Biochemist: The target is a UPF0147 family protein from Methanobrevibacter sp.: MSSQIDEVCEILDYIADNNTVPRNIREAAGDSSNLLKDEEQDQSIKISTVLGKLDEISNDPNIPVHARTLIWEVLSKLESI

The starting nanobody is: QVQLQESGGGLVQAGGSLRVSCAASGRTDNVLGTAWFRQAPGKEREFLAAMWVYGTTEYGDSVRGRFTISRDYAKNSVDLQLDGLRPEDTAVYYCAARDAFGDVSRVSNFDYWGQGTQVTVSS

Modelled complex:
Amino acid sequence: MSSQIDEVCEILDYIADNNTVPRNIREAAGDSSNLLKDEEQDQSIKISTVLGKLDEISNDPNIPVHARTLIWEVLSKLESI
Amino acid sequence: QVQLQESGGGLVQAGGSLRVSCAASGRTDNVLGTAWFRQAPGKEREFLAAMWVYGTTEYGDSVRGRFTISRDYAKNSVDLQLDGLRPEDTAVYYCAARDAFGDVSRVSNFDYWGQGTQVTVSS
């Protein structure tokens, strides 16, 4: 359970630090990772919030293929929790 | 198109160590994972270890604790440190790469392969 969230955060952090990815996508990934790591908030609320944000950016026409693939995997992993 | 080249194989005495390296070239921006397999004569290719581009690793049961996968950022390579080598570790060691998610232990899930590097462990 927690290892799934840990892997999601590793994927999101990789996106956030990848300079081949547009800034708006990098920021969304970084914000999502930070939210998931926030132990002060309810986990179902954090996951719901992140799912909505990432779903929105997955449709961005400027998103590179490799970033979209990573985001789809994050969405899949989060939905399985 | 991704090209993979292994290096670092050789002859080593039992109990010794080797480090094998996998360098990738070509269109590597879509590579999501890199894995090491080995094949001894007359046997099927055996999964050893994998590393996802974001750093998560997976290990085969037979080598857990003895082999360590890592990324060398200076060489842009994915390396496998082979410790505590035994004669039964003698094999050709193959690097493989993939551009999709899925079970890393299955040979059929990898689209790109190197030519292999021979590791021979003498008793």

Structural biologist: All the structures and binding effects we discuss are computed, not measured in a laboratory.

Biochemist: Numbering sequentially along each chain, we begin with Val53Tyr in the binder's CDR2. The valine rests against target Tyr14. What happens?

Structural biologist: The edit is predicted to be damaging. No reliable binding pose emerges, perhaps because an aromatic ring is too bulky for the space beside Tyr14.

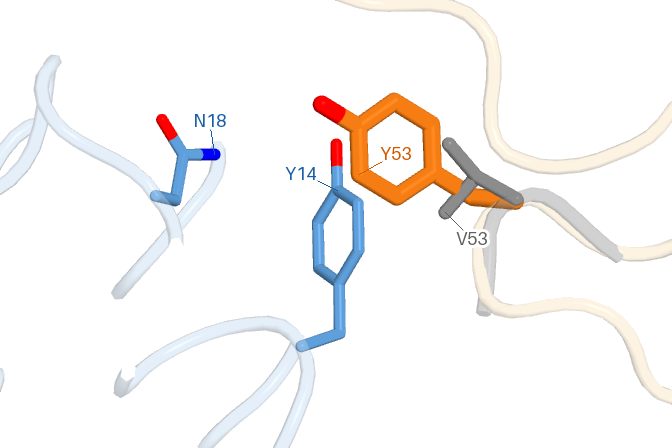
Val53Tyr on the template's pose near target Tyr14 and Asn18, with the old side chain gray, the new one orange and target residues blue. Dashes in these pictures mark polar contacts in a single prediction; the text follows the consensus of the predictions, so the two can differ.

Biochemist: Next come Asp29Glu, Tyr54Trp and Thr56Gln together. Asp29, in CDR1, grazes target His66. In CDR2, Tyr54 lies against target Glu7, Glu10, Ile11 and Tyr14 and hydrogen-bonds to Glu7, while Thr56 touches Glu7 and hydrogen-bonds to Glu10.

Structural biologist: The combination is predicted to be damaging, leaving the pose uncertain. Two larger side chains may crowd the CDR2 contact, but no single edit can be blamed.

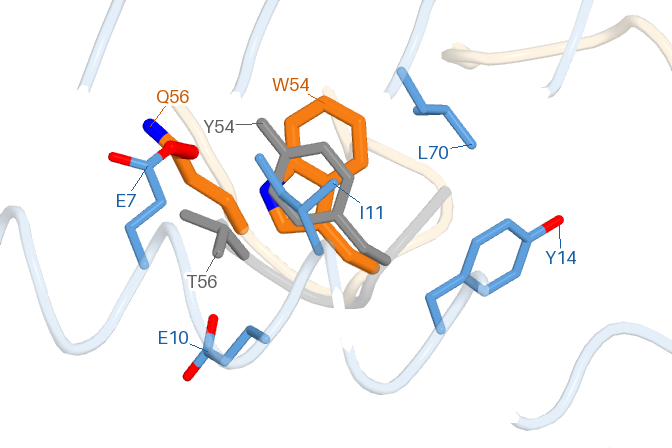
Tyr54Trp and Thr56Gln with target Glu7, Glu10, Ile11, Tyr14 and Leu70.

Biochemist: What about Val107Pro, at a CDR3 position without lasting target contact?

Structural biologist: That is predicted to be tolerated, with essentially no change. Proline makes no steady contact either, and the loop seems to accept its rigidity. The template, our best design so far, keeps valine.

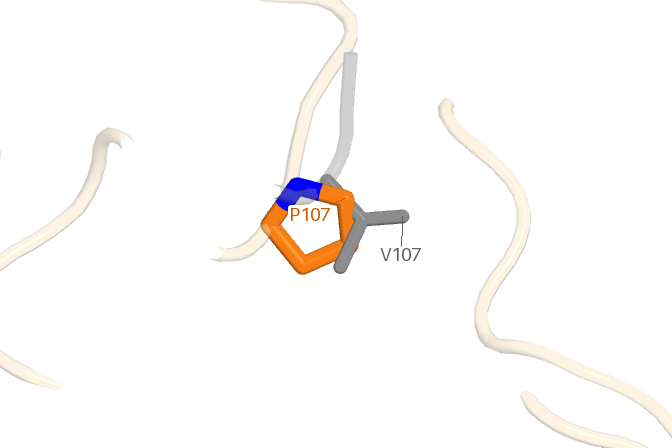
Val107Pro, with no target residue close enough to draw.

Biochemist: And Tyr54Thr, replacing the ring that spans target Glu7, Glu10, Ile11 and Tyr14?

Structural biologist: It is predicted to be damaging, and the binder has no convincing placement. Threonine keeps a hydroxyl but is probably too short to cover that stretch of helix.

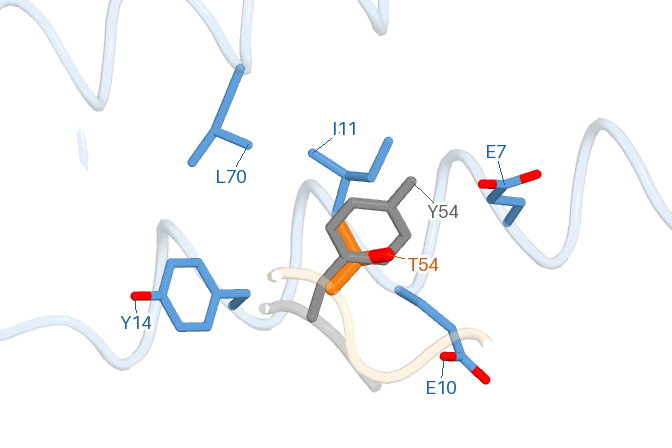
Tyr54Thr on the template's pose, with target Glu7, Glu10, Ile11, Tyr14 and Leu70.

Biochemist: Then Thr56Arg. The threonine touches target Glu7 and hydrogen-bonds to Glu10.

Structural biologist: This is predicted to be strongly advantageous and becomes the template. Arginine still lies against Glu7 and now forms salt bridges with both glutamates, while binder Leu32 gains contact with target Leu70. A long, positively charged side chain likely suits two acids sitting one helical turn apart.

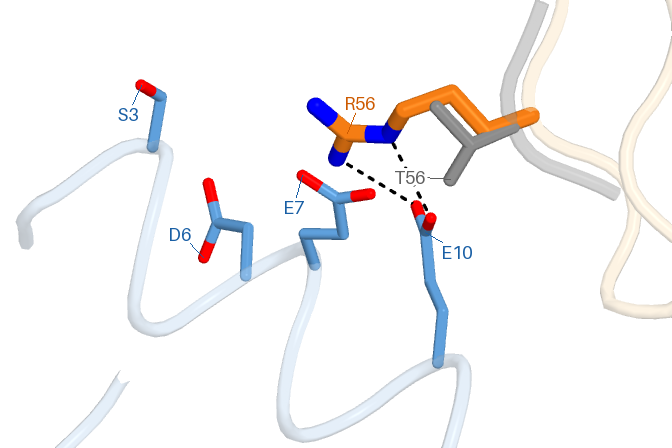
Thr56Arg with target Ser3, Asp6, Glu7 and Glu10.

Biochemist: How does Arg56Asn fare, changing the residue that pairs with target Glu7 and Glu10?

Structural biologist: It is predicted to be severely damaging, with no dependable pose. Asparagine can hydrogen-bond, but presumably lacks the reach and charge to replace those salt bridges.

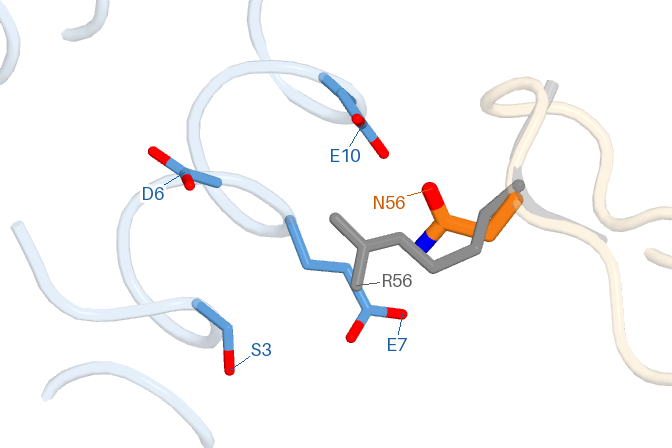
Arg56Asn on the template's pose, with target Ser3, Asp6, Glu7 and Glu10.

Biochemist: Now Asp99Glu in CDR3, where the aspartate has no steady contact with the target.

Structural biologist: The edit is predicted to be advantageous and joins the template. Glutamate keeps the charge and adds one carbon, yet makes no lasting contact either, so the contacts don't explain the gain.

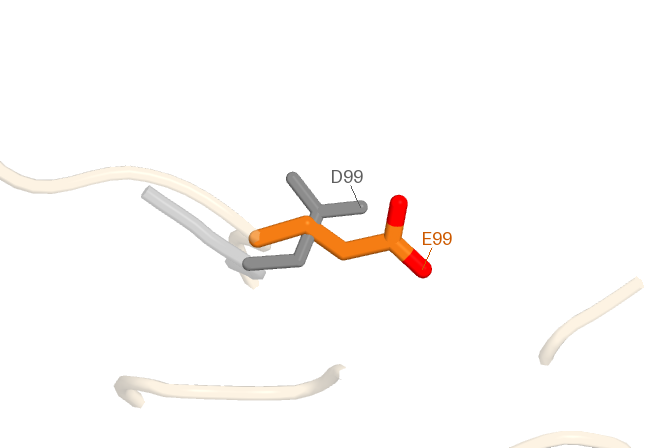
Asp99Glu, with no target residue within drawing range.

Biochemist: What does Val107Pro do on this template? The valine still has no stable partner on the target.

Structural biologist: Again it is predicted to be tolerated, making little difference, probably because proline also stays out of the interface. Valine remains.

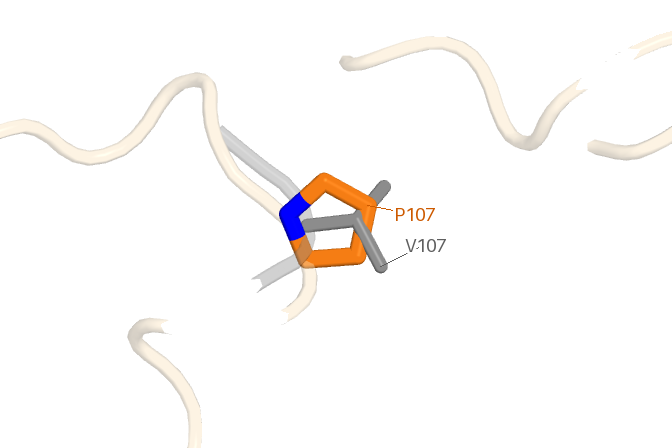
Val107Pro, with no target residue near enough to show.

Biochemist: The next step combines Arg56Thr, Ser108Glu and Phe110Tyr. Arg56 bridges target Glu7 and Glu10, and the two CDR3 residues make no steady contact.

Structural biologist: Together they are predicted to be damaging. Threonine touches Glu7 and hydrogen-bonds to Glu10, binder Tyr54 picks up target Leu70, and the CDR3 pair stays uninvolved. Losing the salt bridges is the likely cost, though this step doesn't isolate it.

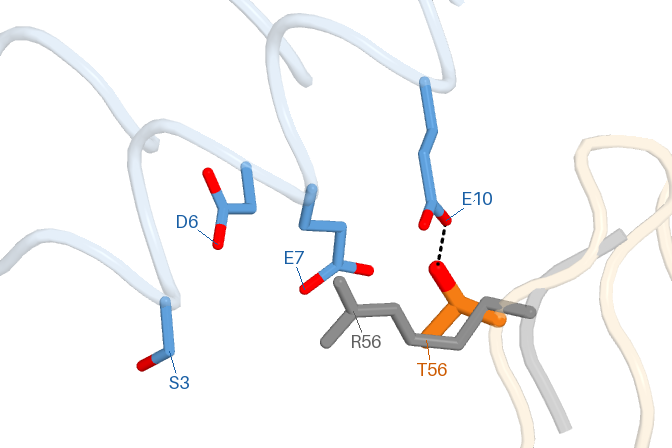
Arg56Thr with target Ser3, Asp6, Glu7 and Glu10.

Biochemist: And Leu32Lys in CDR1? In the template, the leucine sits against target Thr69 and Leu70.

Structural biologist: Lysine is predicted to be highly damaging, and the pose becomes unreliable. Although the target is acidic overall, this spot is largely nonpolar, and burying a charge against Leu70 is probably costly.

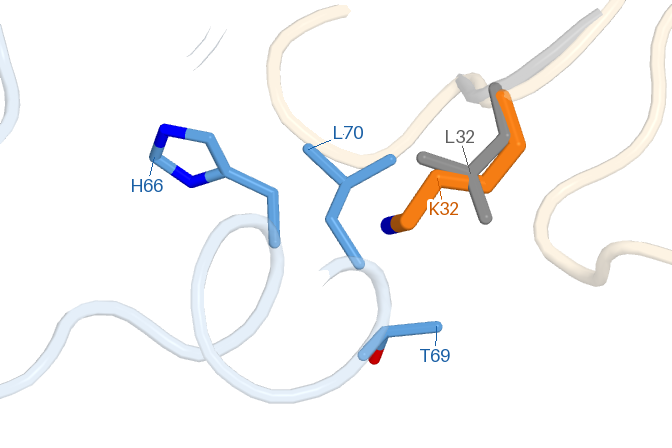
Leu32Lys on the template's pose, with target His66, Thr69 and Leu70.

Biochemist: Consider Asp29Leu, Tyr54His and Phe101His. Asp29 brushes target His66, Tyr54 covers the patch from Glu7 to Tyr14, and Phe101 in CDR3 lies on target Thr69, Leu70 and Glu73.

Structural biologist: The set is predicted to be severely damaging and yields no trustworthy pose. Smaller, more polar rings may weaken packing in two places, but the three effects can't be separated.

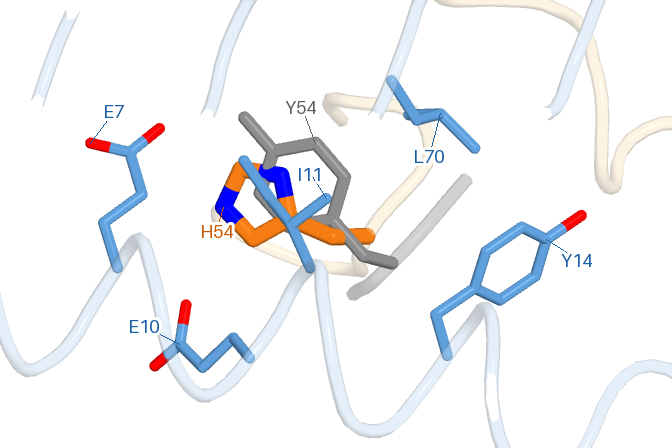
Tyr54His on the template's pose, with target Glu7, Glu10, Ile11, Tyr14 and Leu70.

Biochemist: What about Phe101Ala alone, removing the ring from target Thr69, Leu70 and Glu73?

Structural biologist: It is predicted to be damaging. The binder shifts, and alanine makes only a backbone hydrogen bond to Thr69. Binder Tyr54 reaches target Leu70 and binder Arg98 forms a salt bridge with Glu73, but binder Glu58 approaches the like-charged target Glu7. The new contacts apparently can't offset that repulsion and the lost packing.

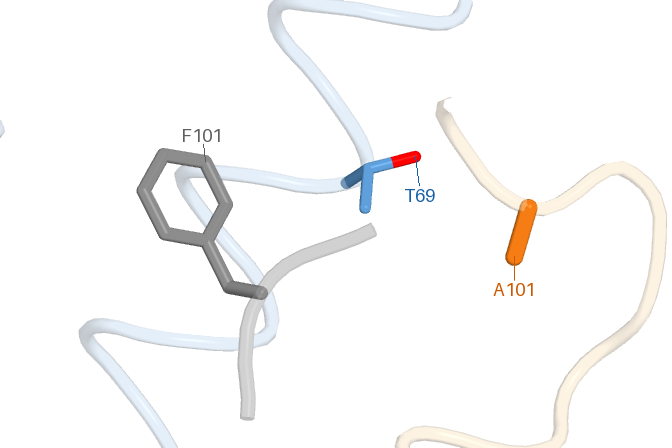
Phe101Ala near target Thr69, with the old binder laid onto the new pose.

Biochemist: Then Asn30Tyr, Val53Leu and Tyr54Phe. Asn30 in CDR1 skims target Val65 and His66, Val53 meets Tyr14, and Tyr54 has its broad contact and hydrogen bond to Glu7.

Structural biologist: This trio is predicted to be very damaging, with no settled placement. Added bulk at 30 or 53 could be responsible, as could the missing hydroxyl at 54.

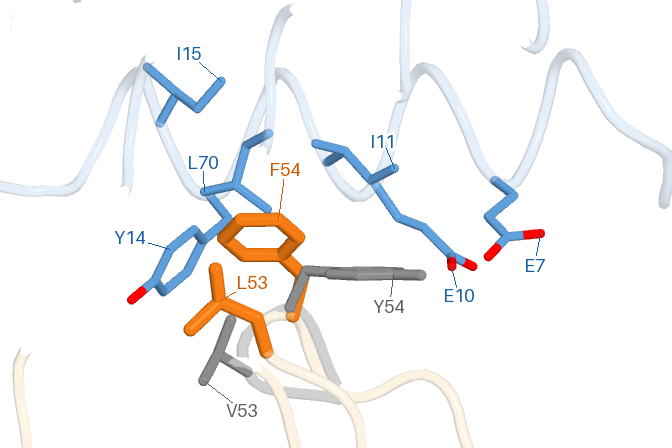
Tyr54Phe and Val53Leu on the template's pose, with target Glu7, Glu10, Ile11, Tyr14, Ile15 and Leu70.

Biochemist: How about Tyr54Pro, at that same contact with target Glu7, Glu10, Ile11 and Tyr14?

Structural biologist: Proline is predicted to be severely damaging. No credible pose remains, probably because it offers little packing surface, cannot donate a hydrogen bond and may distort CDR2.

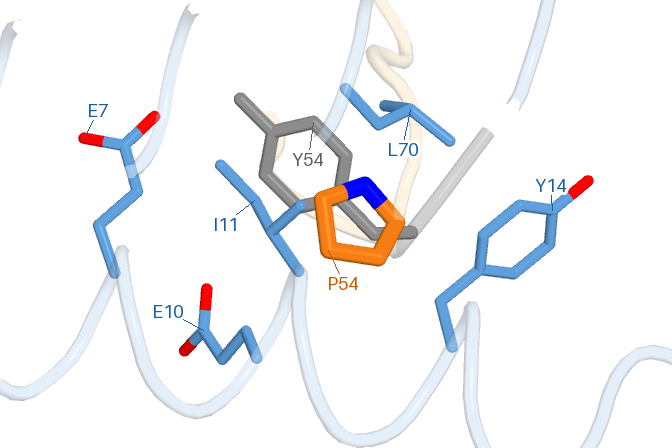
Tyr54Pro on the template's pose, with target Glu7, Glu10, Ile11, Tyr14 and Leu70.

Biochemist: And Arg56Thr by itself, swapping the partner of target Glu7 and Glu10 for the original residue?

Structural biologist: The reversal is predicted to be strongly damaging, which supports a role for the salt bridges. The pose is also uncertain, though other designs with Thr56 hold one, a difference the contacts don't explain.

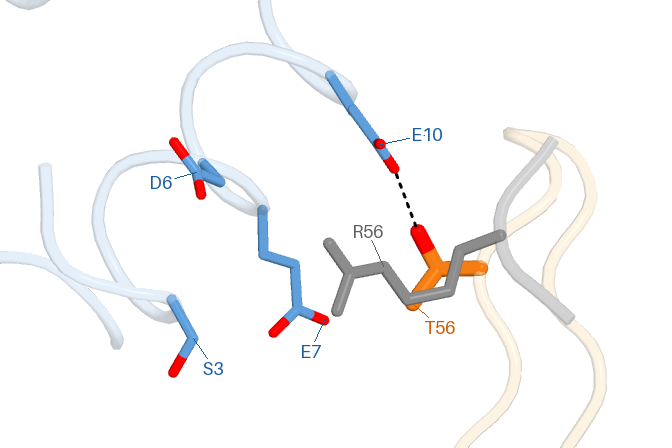
Arg56Thr beside target Ser3, Asp6, Glu7 and Glu10.

Biochemist: Next is Tyr54Val, where the tyrosine lies across target Ile11, Tyr14 and the two glutamates.

Structural biologist: That is predicted to be highly damaging, without a reliable pose. Like threonine and proline, valine seems too small to span the patch, and being nonpolar doesn't compensate.

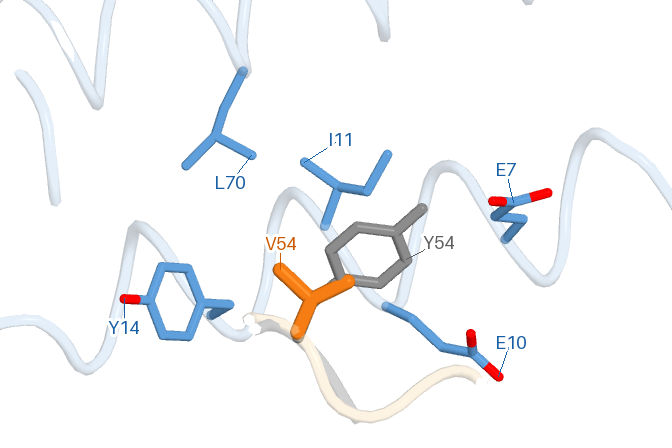
Tyr54Val on the template's pose, with target Glu7, Glu10, Ile11, Tyr14 and Leu70.

Biochemist: What does Arg56Asn do now that the template carries Glu99? Arginine still pairs with target Glu7 and Glu10.

Structural biologist: Once more it is predicted to be severely damaging, with no dependable placement. A short, neutral side chain appears a poor substitute in either setting.

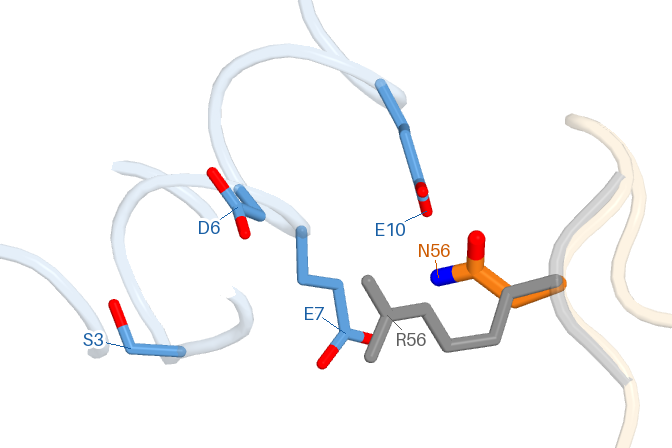
Arg56Asn on the template's pose, beside target Ser3, Asp6, Glu7 and Glu10.

Biochemist: Now take Asn30Asp, Ser108Glu and Phe110Tyr. Asn30 lightly touches target Val65 and His66, and the other two have no lasting contact.

Structural biologist: The combination is predicted to be advantageous and becomes the template. Asp30 only grazes His66, while Glu108 and Tyr110 make no steady contact. Aspartate might suit a neighboring histidine, but the contacts offer no clear explanation, and no edit can take the credit alone.

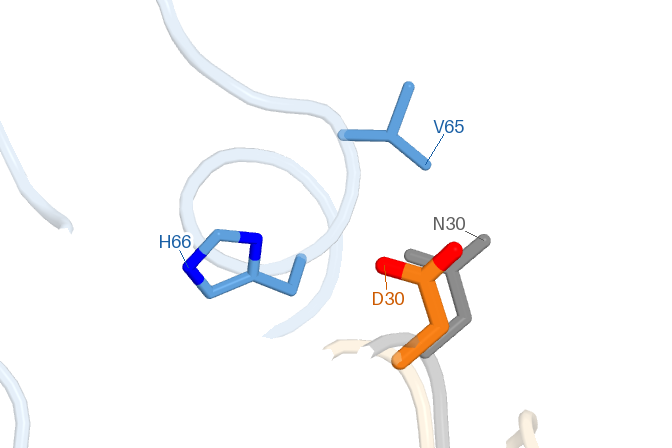
Asn30Asp with target Val65 and His66.

Biochemist: Which design is best overall?

Structural biologist: That one, carrying Asn30Asp, Thr56Arg, Asp99Glu, Ser108Glu and Phe110Tyr. It is predicted to be far better than the start and has a confidently modelled interface. Its sequence is: QVQLQESGGGLVQAGGSLRVSCAASGRTDDVLGTAWFRQAPGKEREFLAAMWVYGRTEYGDSVRGRFTISRDYAKNSVDLQLDGLRPEDTAVYYCAAREAFGDVSRVENYDYWGQGTQVTVSS

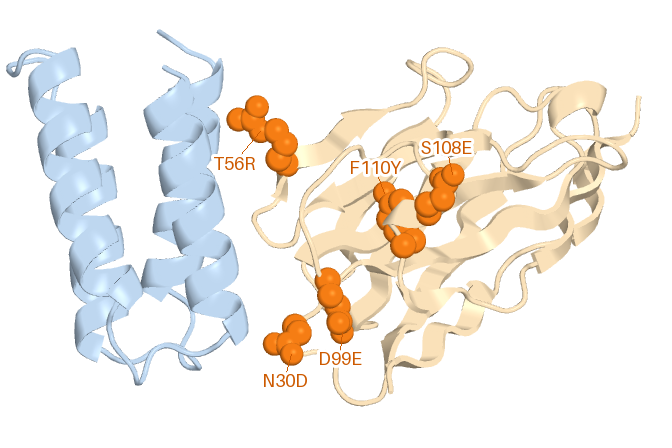
The whole final complex, with the target pale blue, the binder pale orange and side chains that differ from the start as orange spheres.

Biochemist: So what does this target want from a binder?

Structural biologist: The predictions favor covering two helical patches. On the first, binder Arg56 supplies a long, positive side chain, which in the final model lies against target Glu7 and forms a salt bridge with Glu10. Binder Tyr54 provides a broad ring across Glu7, Glu10, Ile11 and Tyr14, plus a hydrogen bond to Glu7, and compact Val53 fits against Tyr14. On the second patch, the predictions favor nonpolar packing, with binder Leu32 on target Thr69 and Leu70, and the aromatic Phe101 on those two and Glu73.

They argue against short, neutral residues at binder position 56, small ones at 54 or 101, a bulky ring at 53 and a buried charge at 32. Other rings at 54 appear only in combinations, all predicted to be damaging, so tyrosine remains the best-supported choice.